User: The target is a DUF1652 domain-containing protein from Pseudomonas.
Target sequence: MKDYALSDLEIQNLLERALLPDVCMCLCKGDALTVTLIRQNDPGTSVSLGNISMQSLQSSRSIAYLVGELRYLLSVGEKASQRSTERRFGRL
Starting binder: SEEEDEGLSEEERERRRRRRRIMRGILLLLREAGRDPEAEEMLREFLKQYGISRREVRRSMRREGVASSRMERVLERVMQ

This is the structural model for those sequences.
């Protein structure tokens, strides 16, 4: 049966490509998705968003929104919220 | 370029490229796991989800030149 528009693999592909050059990895447990984004140049900088419903990611618009959220979080809060918290942001 | 003449489709080449990016992420998490227990838990789940074997990780570690005894111990622990 092929009623759903996007498979787990297609969603992963879209996220991975949209977030290049940073490394994006996805965990799927049932309908729950956890996305981890790791800064290419700084492996100590990463963000993970969990409990994302894959059913909510069945449109390009919803995936684009998640991409923007991940990019924002990686650039702003995760450096400060890492265990070390000594990171400095160059953000304006 | 000349490697496109291997008879591999663009889809196959993309799949291999994606696998390498995934493996790079795995190695990065493997390094962090020695300093962050949360990264260790995520690493275990990623290895399971992506169907990545211990052999694949070790091969990637050697290829990237980043193998260490610390990473090896973490790998053994998460792949039990």
């Amino acid at each position: 049966m092929k009623d759903y528009a996007l498979s787990d693999l297609e969603i992963q592909n879209l996220l991975e490509r949209a977030l290049l050059p940073d490394v994006c990895m996805c965990l799927c447990k049932g309908d729950a998705l956890t996305v981890t984004l790791i800064r290419q140049n700084d492996p100590g900088t990463s963000v993970s968003l969990g409990n994302i419903s894959m059913q909510s990611l069945q449109s390009s618009r919803s995936i684009a929104y998640l991409v923007g959220e991940l990019r924002y979080l990686l650039s702003v809060g995760e450096k400060a919220s890492q265990r070390s918290t000594e990171r400095r942001f160059g953000r304006l | 370029s000349e490697e496109e003449d291997e008879g591999l489709s663009e889809e196959e080449r993309e799949r291999r490229r994606r696998r390498r990016r995934i493996m790079r992420g795995i190695l990065l998490l493997l390094r962090e796991a020695g300093r962050d227990p949360e990264a260790e838990e995520m690493l275990r789940e990623f290895l399971k989800q992506y169907g990545i074997s211990r052999r694949e990780v070790r091969r990637s570690m050697r290829r990237e030149g980043v193998a260490s005894s610390r990473m090896e111990r973490v790998l053994e622990r998460v792949m039990q």

Reply: Every structure and outcome here is a computed prediction, with no experimental confirmation.

User: With glutamine in place of Glu14, is the binder a weaker or stronger partner for the target?

Reply: Apparently neither, by the prediction. Glu14, in the binder's first helix, forms a salt bridge with the target's Arg17, while neutral glutamine finds no lasting contact. That charge pair seems to contribute little, and the starting design remains the baseline.

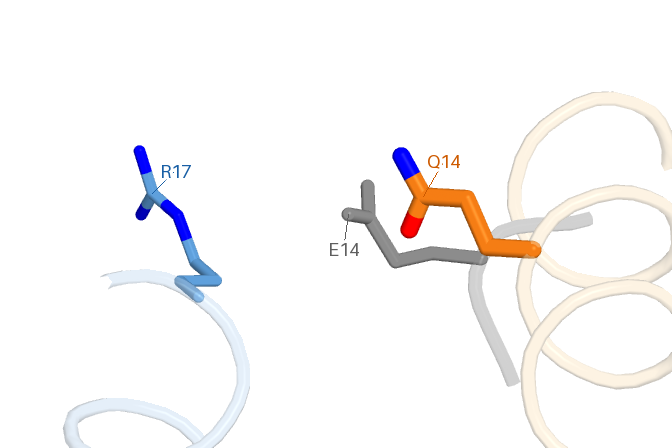
Glutamine in place of binder Glu14 near target Arg17, with the old side chain gray, the new one orange and target residues blue. These views use one predicted model apiece and draw its polar contacts as dashes; a bond that most other predictions lack is treated as absent in the text.

User: Does leucine in place of Glu64 make the binder stick better?

Reply: No, predicted binding stays roughly where it was. Position 64, in the third helix, makes no sustained target contact with either side chain. The binder's Tyr50 picks up packing against target Met25, without evident benefit. The baseline is unchanged.

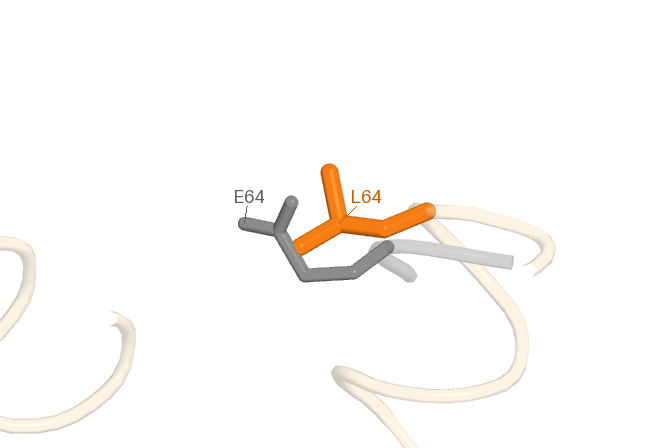
Leucine in place of binder Glu64, with no target residue close enough to show.

User: Are glutamine in place of Glu32 and leucine in place of Glu45 tolerated without loss of affinity?

Reply: Yes, and predicted affinity even improves. In the first helix, Glu32 only grazes target Pro43 and Gly44, whereas glutamine hydrogen-bonds to the Pro43 backbone, as its amide can donate to a carbonyl. In the second helix, Leu45 keeps the packing on target Leu27 but gives up the salt bridge and packing with Lys29. Elsewhere, binder Tyr50 settles against target Met25, and binder Arg18 stops packing on target Glu16. The new hydrogen bond may help, though the replacements come as a pair. Both enter the baseline.

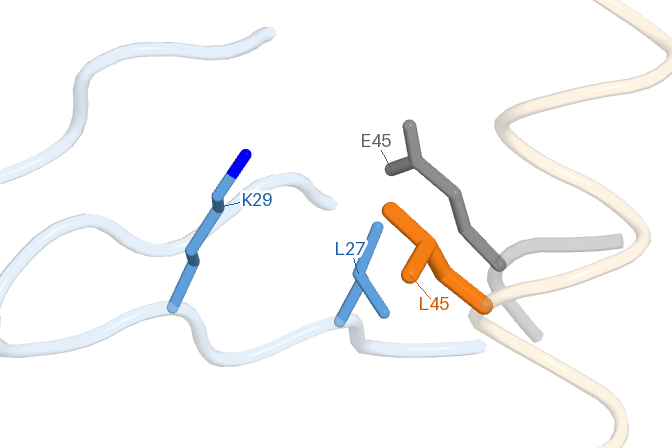
Leucine in place of binder Glu45, beside target Leu27 and Lys29.

User: Is a candidate with valine in place of Leu29 and isoleucine in place of Leu45 a weaker or stronger partner?

Reply: Weaker, the prediction suggests, and it has no reliable bound arrangement. In the baseline, binder Leu29 rests on target Met25 and Ile38, and binder Leu45 on target Leu27. Valine is shorter, and both new side chains branch near the backbone, which suits helices less well. Either could spoil the fit, and neither is kept.

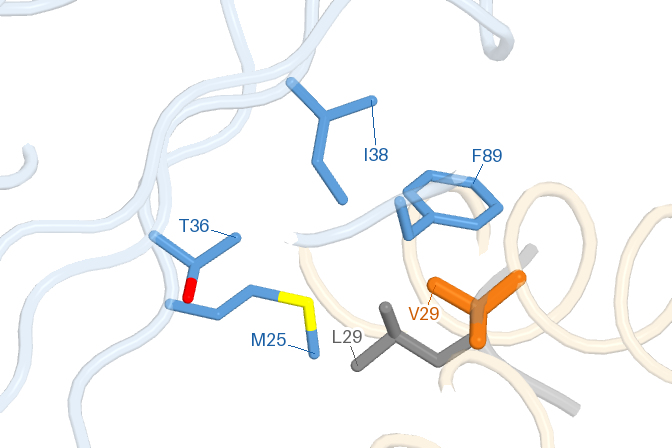
Valine in place of binder Leu29, with target Met25, Thr36, Ile38 and Phe89.

User: Does alanine in place of Leu28 improve binding?

Reply: Yes, it is predicted to. Leu28, in the first helix, packs against target Ile38 and Pro43, and alanine still reaches Ile38. Shorter reach does not obviously explain a gain, but a small side chain may let the helix sit more comfortably on this patch. Ala28 joins the baseline.

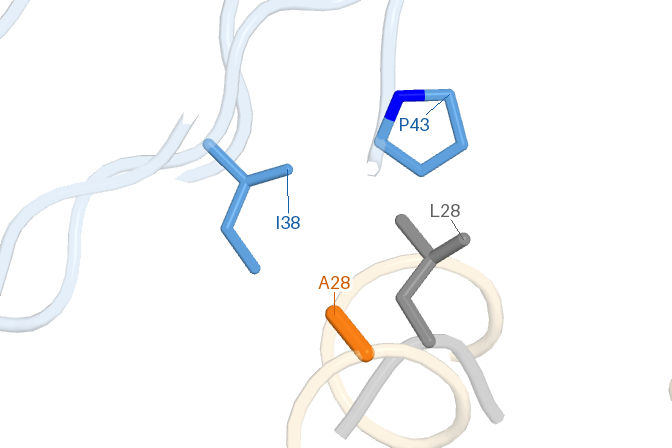
Alanine in place of binder Leu28, next to target Ile38 and Pro43.

User: Is leucine in place of Arg21 tolerated?

Reply: No, predicted affinity falls sharply. The baseline's Arg21, in the first helix, lies against target Leu20 and Val23. Those hydrophobic neighbors might seem to suit leucine, yet the candidate cannot be placed on the target with confidence. Arginine's length or charged tip may matter, and it stays.

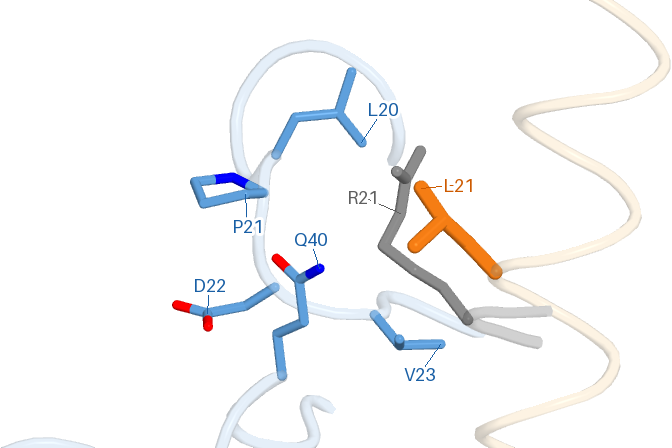
Leucine in place of binder Arg21, with target Leu20, Pro21, Asp22, Val23 and Gln40.

User: Do methionine in place of Gly25 and glutamate in place of Tyr50 make a weaker or stronger partner?

Reply: Much weaker, it appears from the modelling, with no dependable binding position. Binder Gly25 skims target Val23, Met25 and Ile38, where a long side chain could collide. Binder Tyr50 hydrogen-bonds to the backbone of target Cys26, a bond that shorter, charged glutamate may be unable to reproduce. The two effects cannot be separated, and the baseline stands.

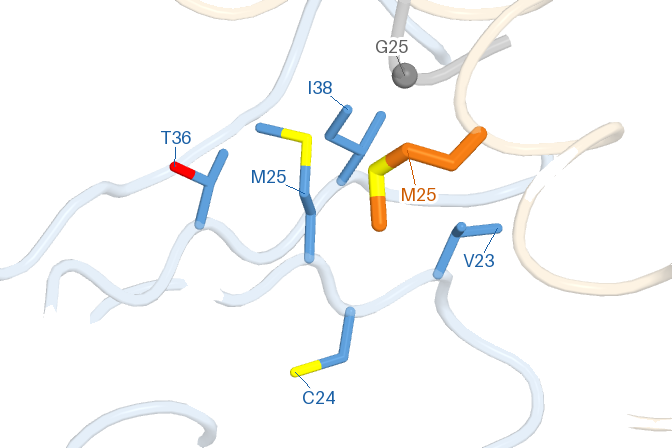
Methionine in place of binder Gly25, facing target Val23, Cys24, Met25, Thr36 and Ile38.

User: Does the binder stick better with methionine in place of Arg21 and histidine in place of Gln49?

Reply: No, predicted binding is far worse, and where the binder sits becomes uncertain. In the baseline, Arg21 packs on target Leu20 and Val23, while Gln49, in the second helix, hydrogen-bonds to the backbone of target Cys26. Methionine removes a charge, and histidine's rigid ring may miss that strand edge. Either might be responsible, and both are dropped.

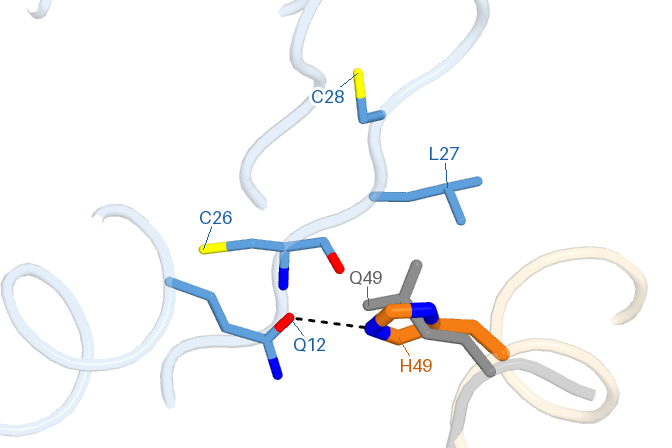
Histidine in place of binder Gln49, near target Gln12, Cys26, Leu27 and Cys28.

User: Can the binder take leucine in place of Met42 and asparagine in place of Phe46 without losing affinity?

Reply: Yes, and computed affinity even rises. Both sit in the second helix. Met42 packs on target Leu27, whereas leucine only brushes Leu27, Thr34, Thr36 and Ser48. Phe46 covers target Met25, Cys26, Leu27 and Thr36, and asparagine retains Met25 and Leu27. The contacts do not explain the gain, though less bulk may let the helix settle against the target's strands. The pair goes into the baseline.

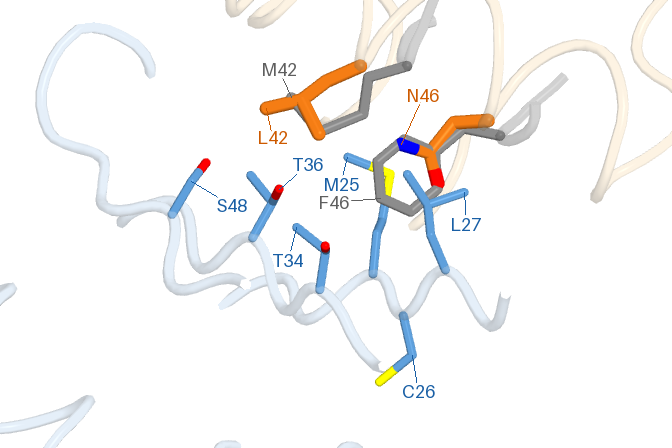
Asparagine in place of binder Phe46 and leucine in place of Met42, with target Met25, Cys26, Leu27, Thr34, Thr36 and Ser48.

User: With only methionine in place of Arg21, is this baseline a weaker or stronger partner?

Reply: Far weaker, according to the prediction. Arginine here packs on target Leu20, and methionine extends that to Pro21 and Val23. However, binder Gln32 loses its hydrogen bond to the target's Pro43 backbone, and binder Tyr50 trades its bond with target Gln12 for one with Glu16. Since leucine also fares badly, arginine's charged tip may help position the binder near acidic target residues such as Glu16, its salt-bridge partner in the starting design. Arg21 is retained.

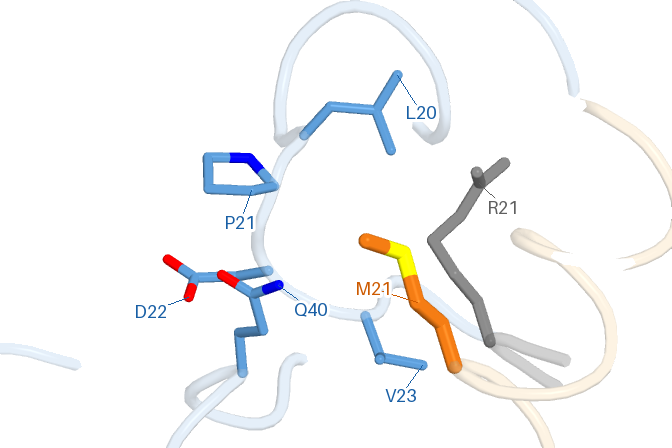
Methionine in place of binder Arg21, alongside target Leu20, Pro21, Asp22, Val23 and Gln40.

User: Do lysine in place of Ala39, valine in place of Ile52 and arginine in place of Ser69 improve binding?

Reply: Yes, the predicted binding improves. Lys39, in the second helix, just reaches target Ser46, where alanine has no lasting contact. Position 52, in a loop, and position 69, in the fourth helix, have no stable target contact before or after. Meanwhile, binder Ile26 gains packing on target Met25, and binder Gln49 loses its hydrogen bond to the Cys26 backbone. The benefit may be indirect and cannot be assigned to one replacement. All three carry forward.

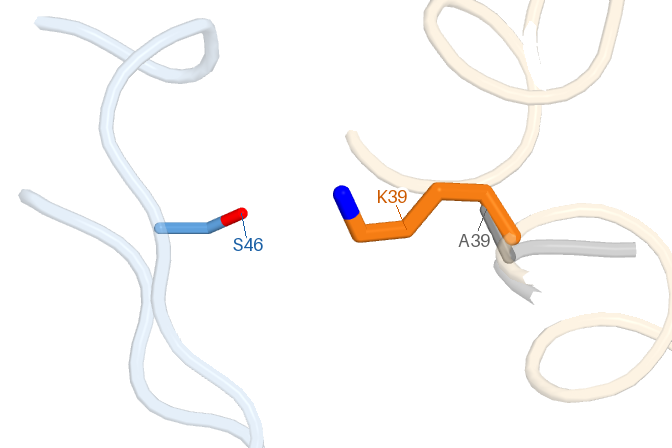
Lysine in place of binder Ala39, near target Ser46.

User: Is a return to glutamate in place of Leu45 tolerated?

Reply: Yes, with predicted affinity essentially unchanged. Glutamate keeps the packing on target Leu27 and restores both packing and a salt bridge with Lys29, while binder Asn46 loses its packing on target Met25. An exposed charge pair may barely repay the cost of shedding water. The tie also hints that Gln32 drove the earlier joint gain, although the surrounding design now differs. The baseline keeps Leu45.

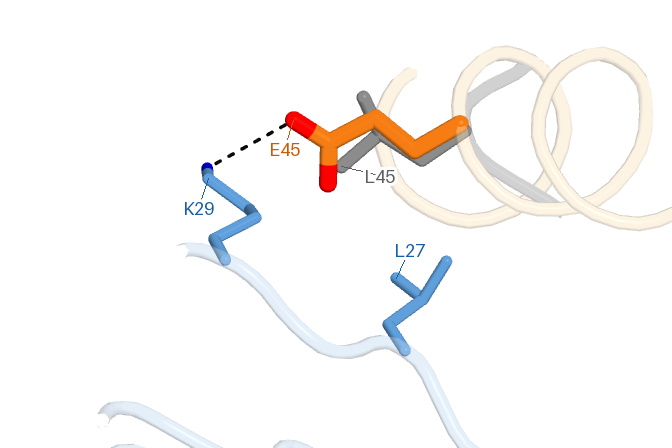
Glutamate in place of binder Leu45, with target Leu27 and Lys29.

User: Does combining methionine in place of Arg31 with glutamate in place of Leu45 give a weaker or stronger partner?

Reply: Neither, as far as the prediction shows. Met31, in the first helix, packs on target Pro43, which arginine only grazes. Glu45 again lies on target Leu27 and pairs with Lys29, but binder Tyr50 loses its hydrogen bond to target Gln12. Gains and losses may cancel, and the baseline stays.

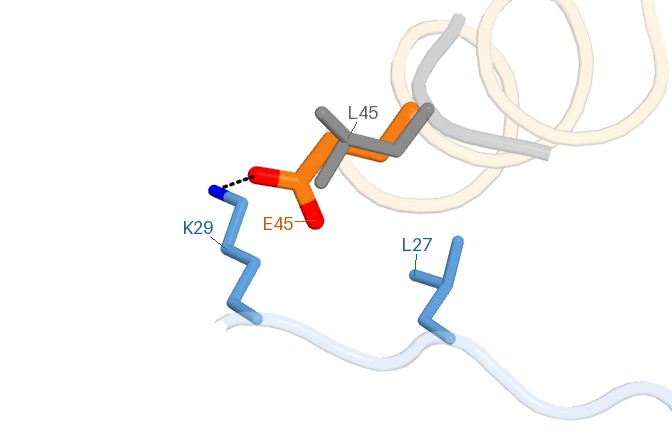
Glutamate in place of binder Leu45 in the paired candidate, beside target Leu27 and Lys29.

User: Does the binder hold on better with lysine in place of Arg18 and aspartate in place of Gly25?

Reply: No, binding is predicted to be much worse, with no trustworthy docked structure. Binder Arg18, in the first helix, forms a salt bridge with target Glu16, and lysine keeps the charge but changes its reach and geometry. Aspartate would push a charge toward the hydrophobic Val23, Met25 and Ile38 of the target. Both candidates that replace Gly25 suffer, suggesting a tight space, but each carries another change. Neither replacement is adopted.

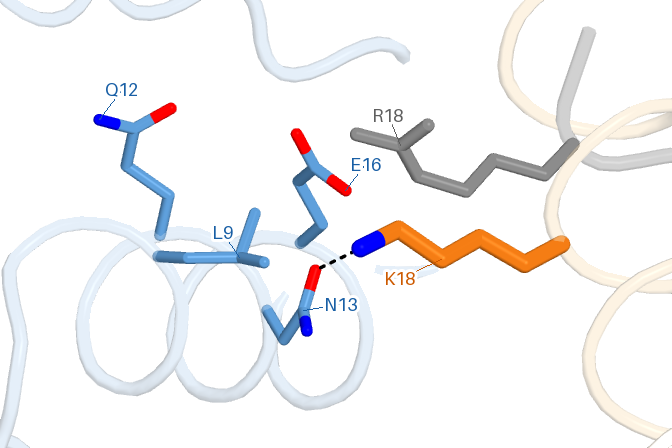
Lysine in place of binder Arg18, with target Leu9, Gln12, Asn13 and Glu16.

User: Are alanine in place of Glu14, isoleucine in place of Ala28, glutamate in place of Lys39 and lysine in place of Leu45 tolerated together?

Reply: No, a great deal of predicted affinity is lost. Ala14 and Glu39 give up faint contacts with target Arg17 and Ser46, respectively. Ile28 packs on target Ile38 and Pro43, as alanine does in this baseline, but returns bulk to a spot where trimming helped. Lys45 still lies on target Leu27 while bringing a positive charge close to Lys29. Crowding and repulsion are plausible causes, neither isolated here. The baseline is unchanged.

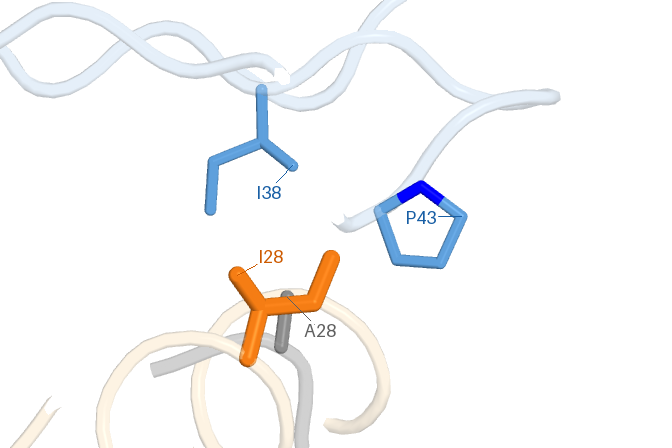
Isoleucine in place of binder Ala28, against target Ile38 and Pro43.

User: With alanine in place of Glu6, isoleucine in place of Leu30, asparagine in place of Gln32 and glutamate in place of Leu45, is the binder weaker or stronger?

Reply: Stronger, the modelling indicates. Position 6, in a loop, and position 30, in the first helix, make no persistent target contact either way. Asn32 keeps the hydrogen bond to the target's Pro43 backbone but lacks the one glutamine makes to Ser46. Glu45 packs on target Leu27 and regains the Lys29 salt bridge. Glutamate alone makes little difference on this baseline, so the other replacements or the combination probably matter. All four are kept.

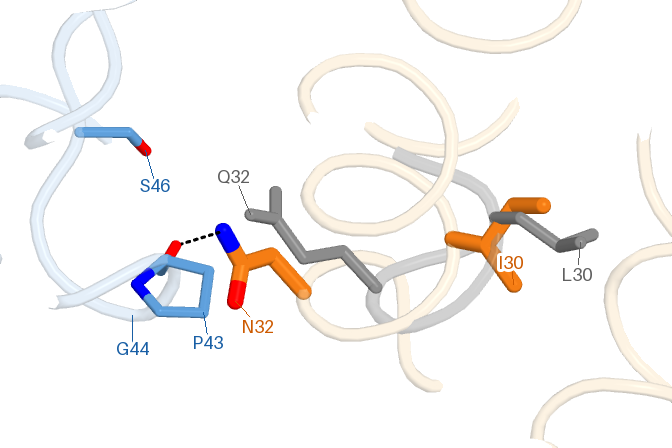
Asparagine in place of binder Gln32 and isoleucine in place of Leu30, with target Pro43, Gly44 and Ser46.

User: Which design is best overall?

Reply: That last candidate, which is predicted to bind far better than the starting design, with a confidently modelled interface.
Final binder: SEEEDAGLSEEERERRRRRRRIMRGILALIRNAGRDPEKEELLRENLKQYGVSRREVRRSMRREGVASRRMERVLERVMQ

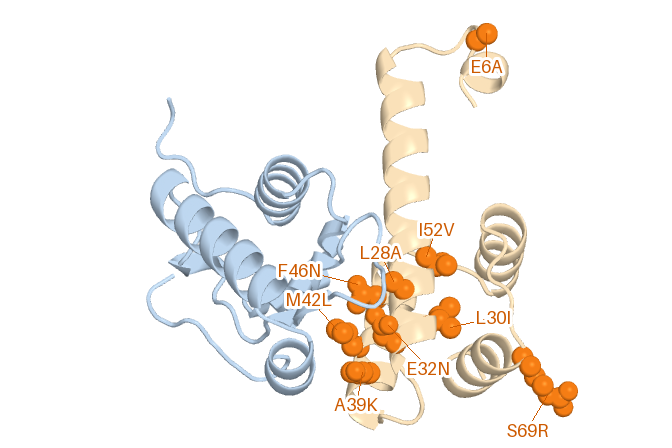
The final complex, with the target pale blue, the binder pale orange and side chains that differ from the start as orange spheres.

User: What does this target want from a binder?

Reply: The predictions favor two helices laid across the target's Met25, Leu27 and Ile38. In the binder's first helix, hydrophobic Ile22, Ile26 and Leu29 gather on target Met25, and small Ala28 fits against Ile38 and Pro43. Arg18 pairs with target Glu16, Arg21 lies along Leu20, and an amide at position 32 bonds to the Pro43 backbone.

In the second helix, Asn46 meets target Met25 and Leu27, and Gln49 also rests on Leu27. Tyr50 packs on Met25 and hydrogen-bonds to Gln12 and the Cys26 backbone. Position 45 accepts leucine or glutamate against Leu27.

The clearest thing to avoid is a hydrophobic replacement for Arg21. With less certainty, since the changes come in groups, the predictions also disfavor bulk or charge at binder position 25, valine at 29 and a positive charge at 45 beside target Lys29. Extra contacts alone are a poor guide: at position 28, and at 42 and 46 together, the favored side chains are the smaller ones.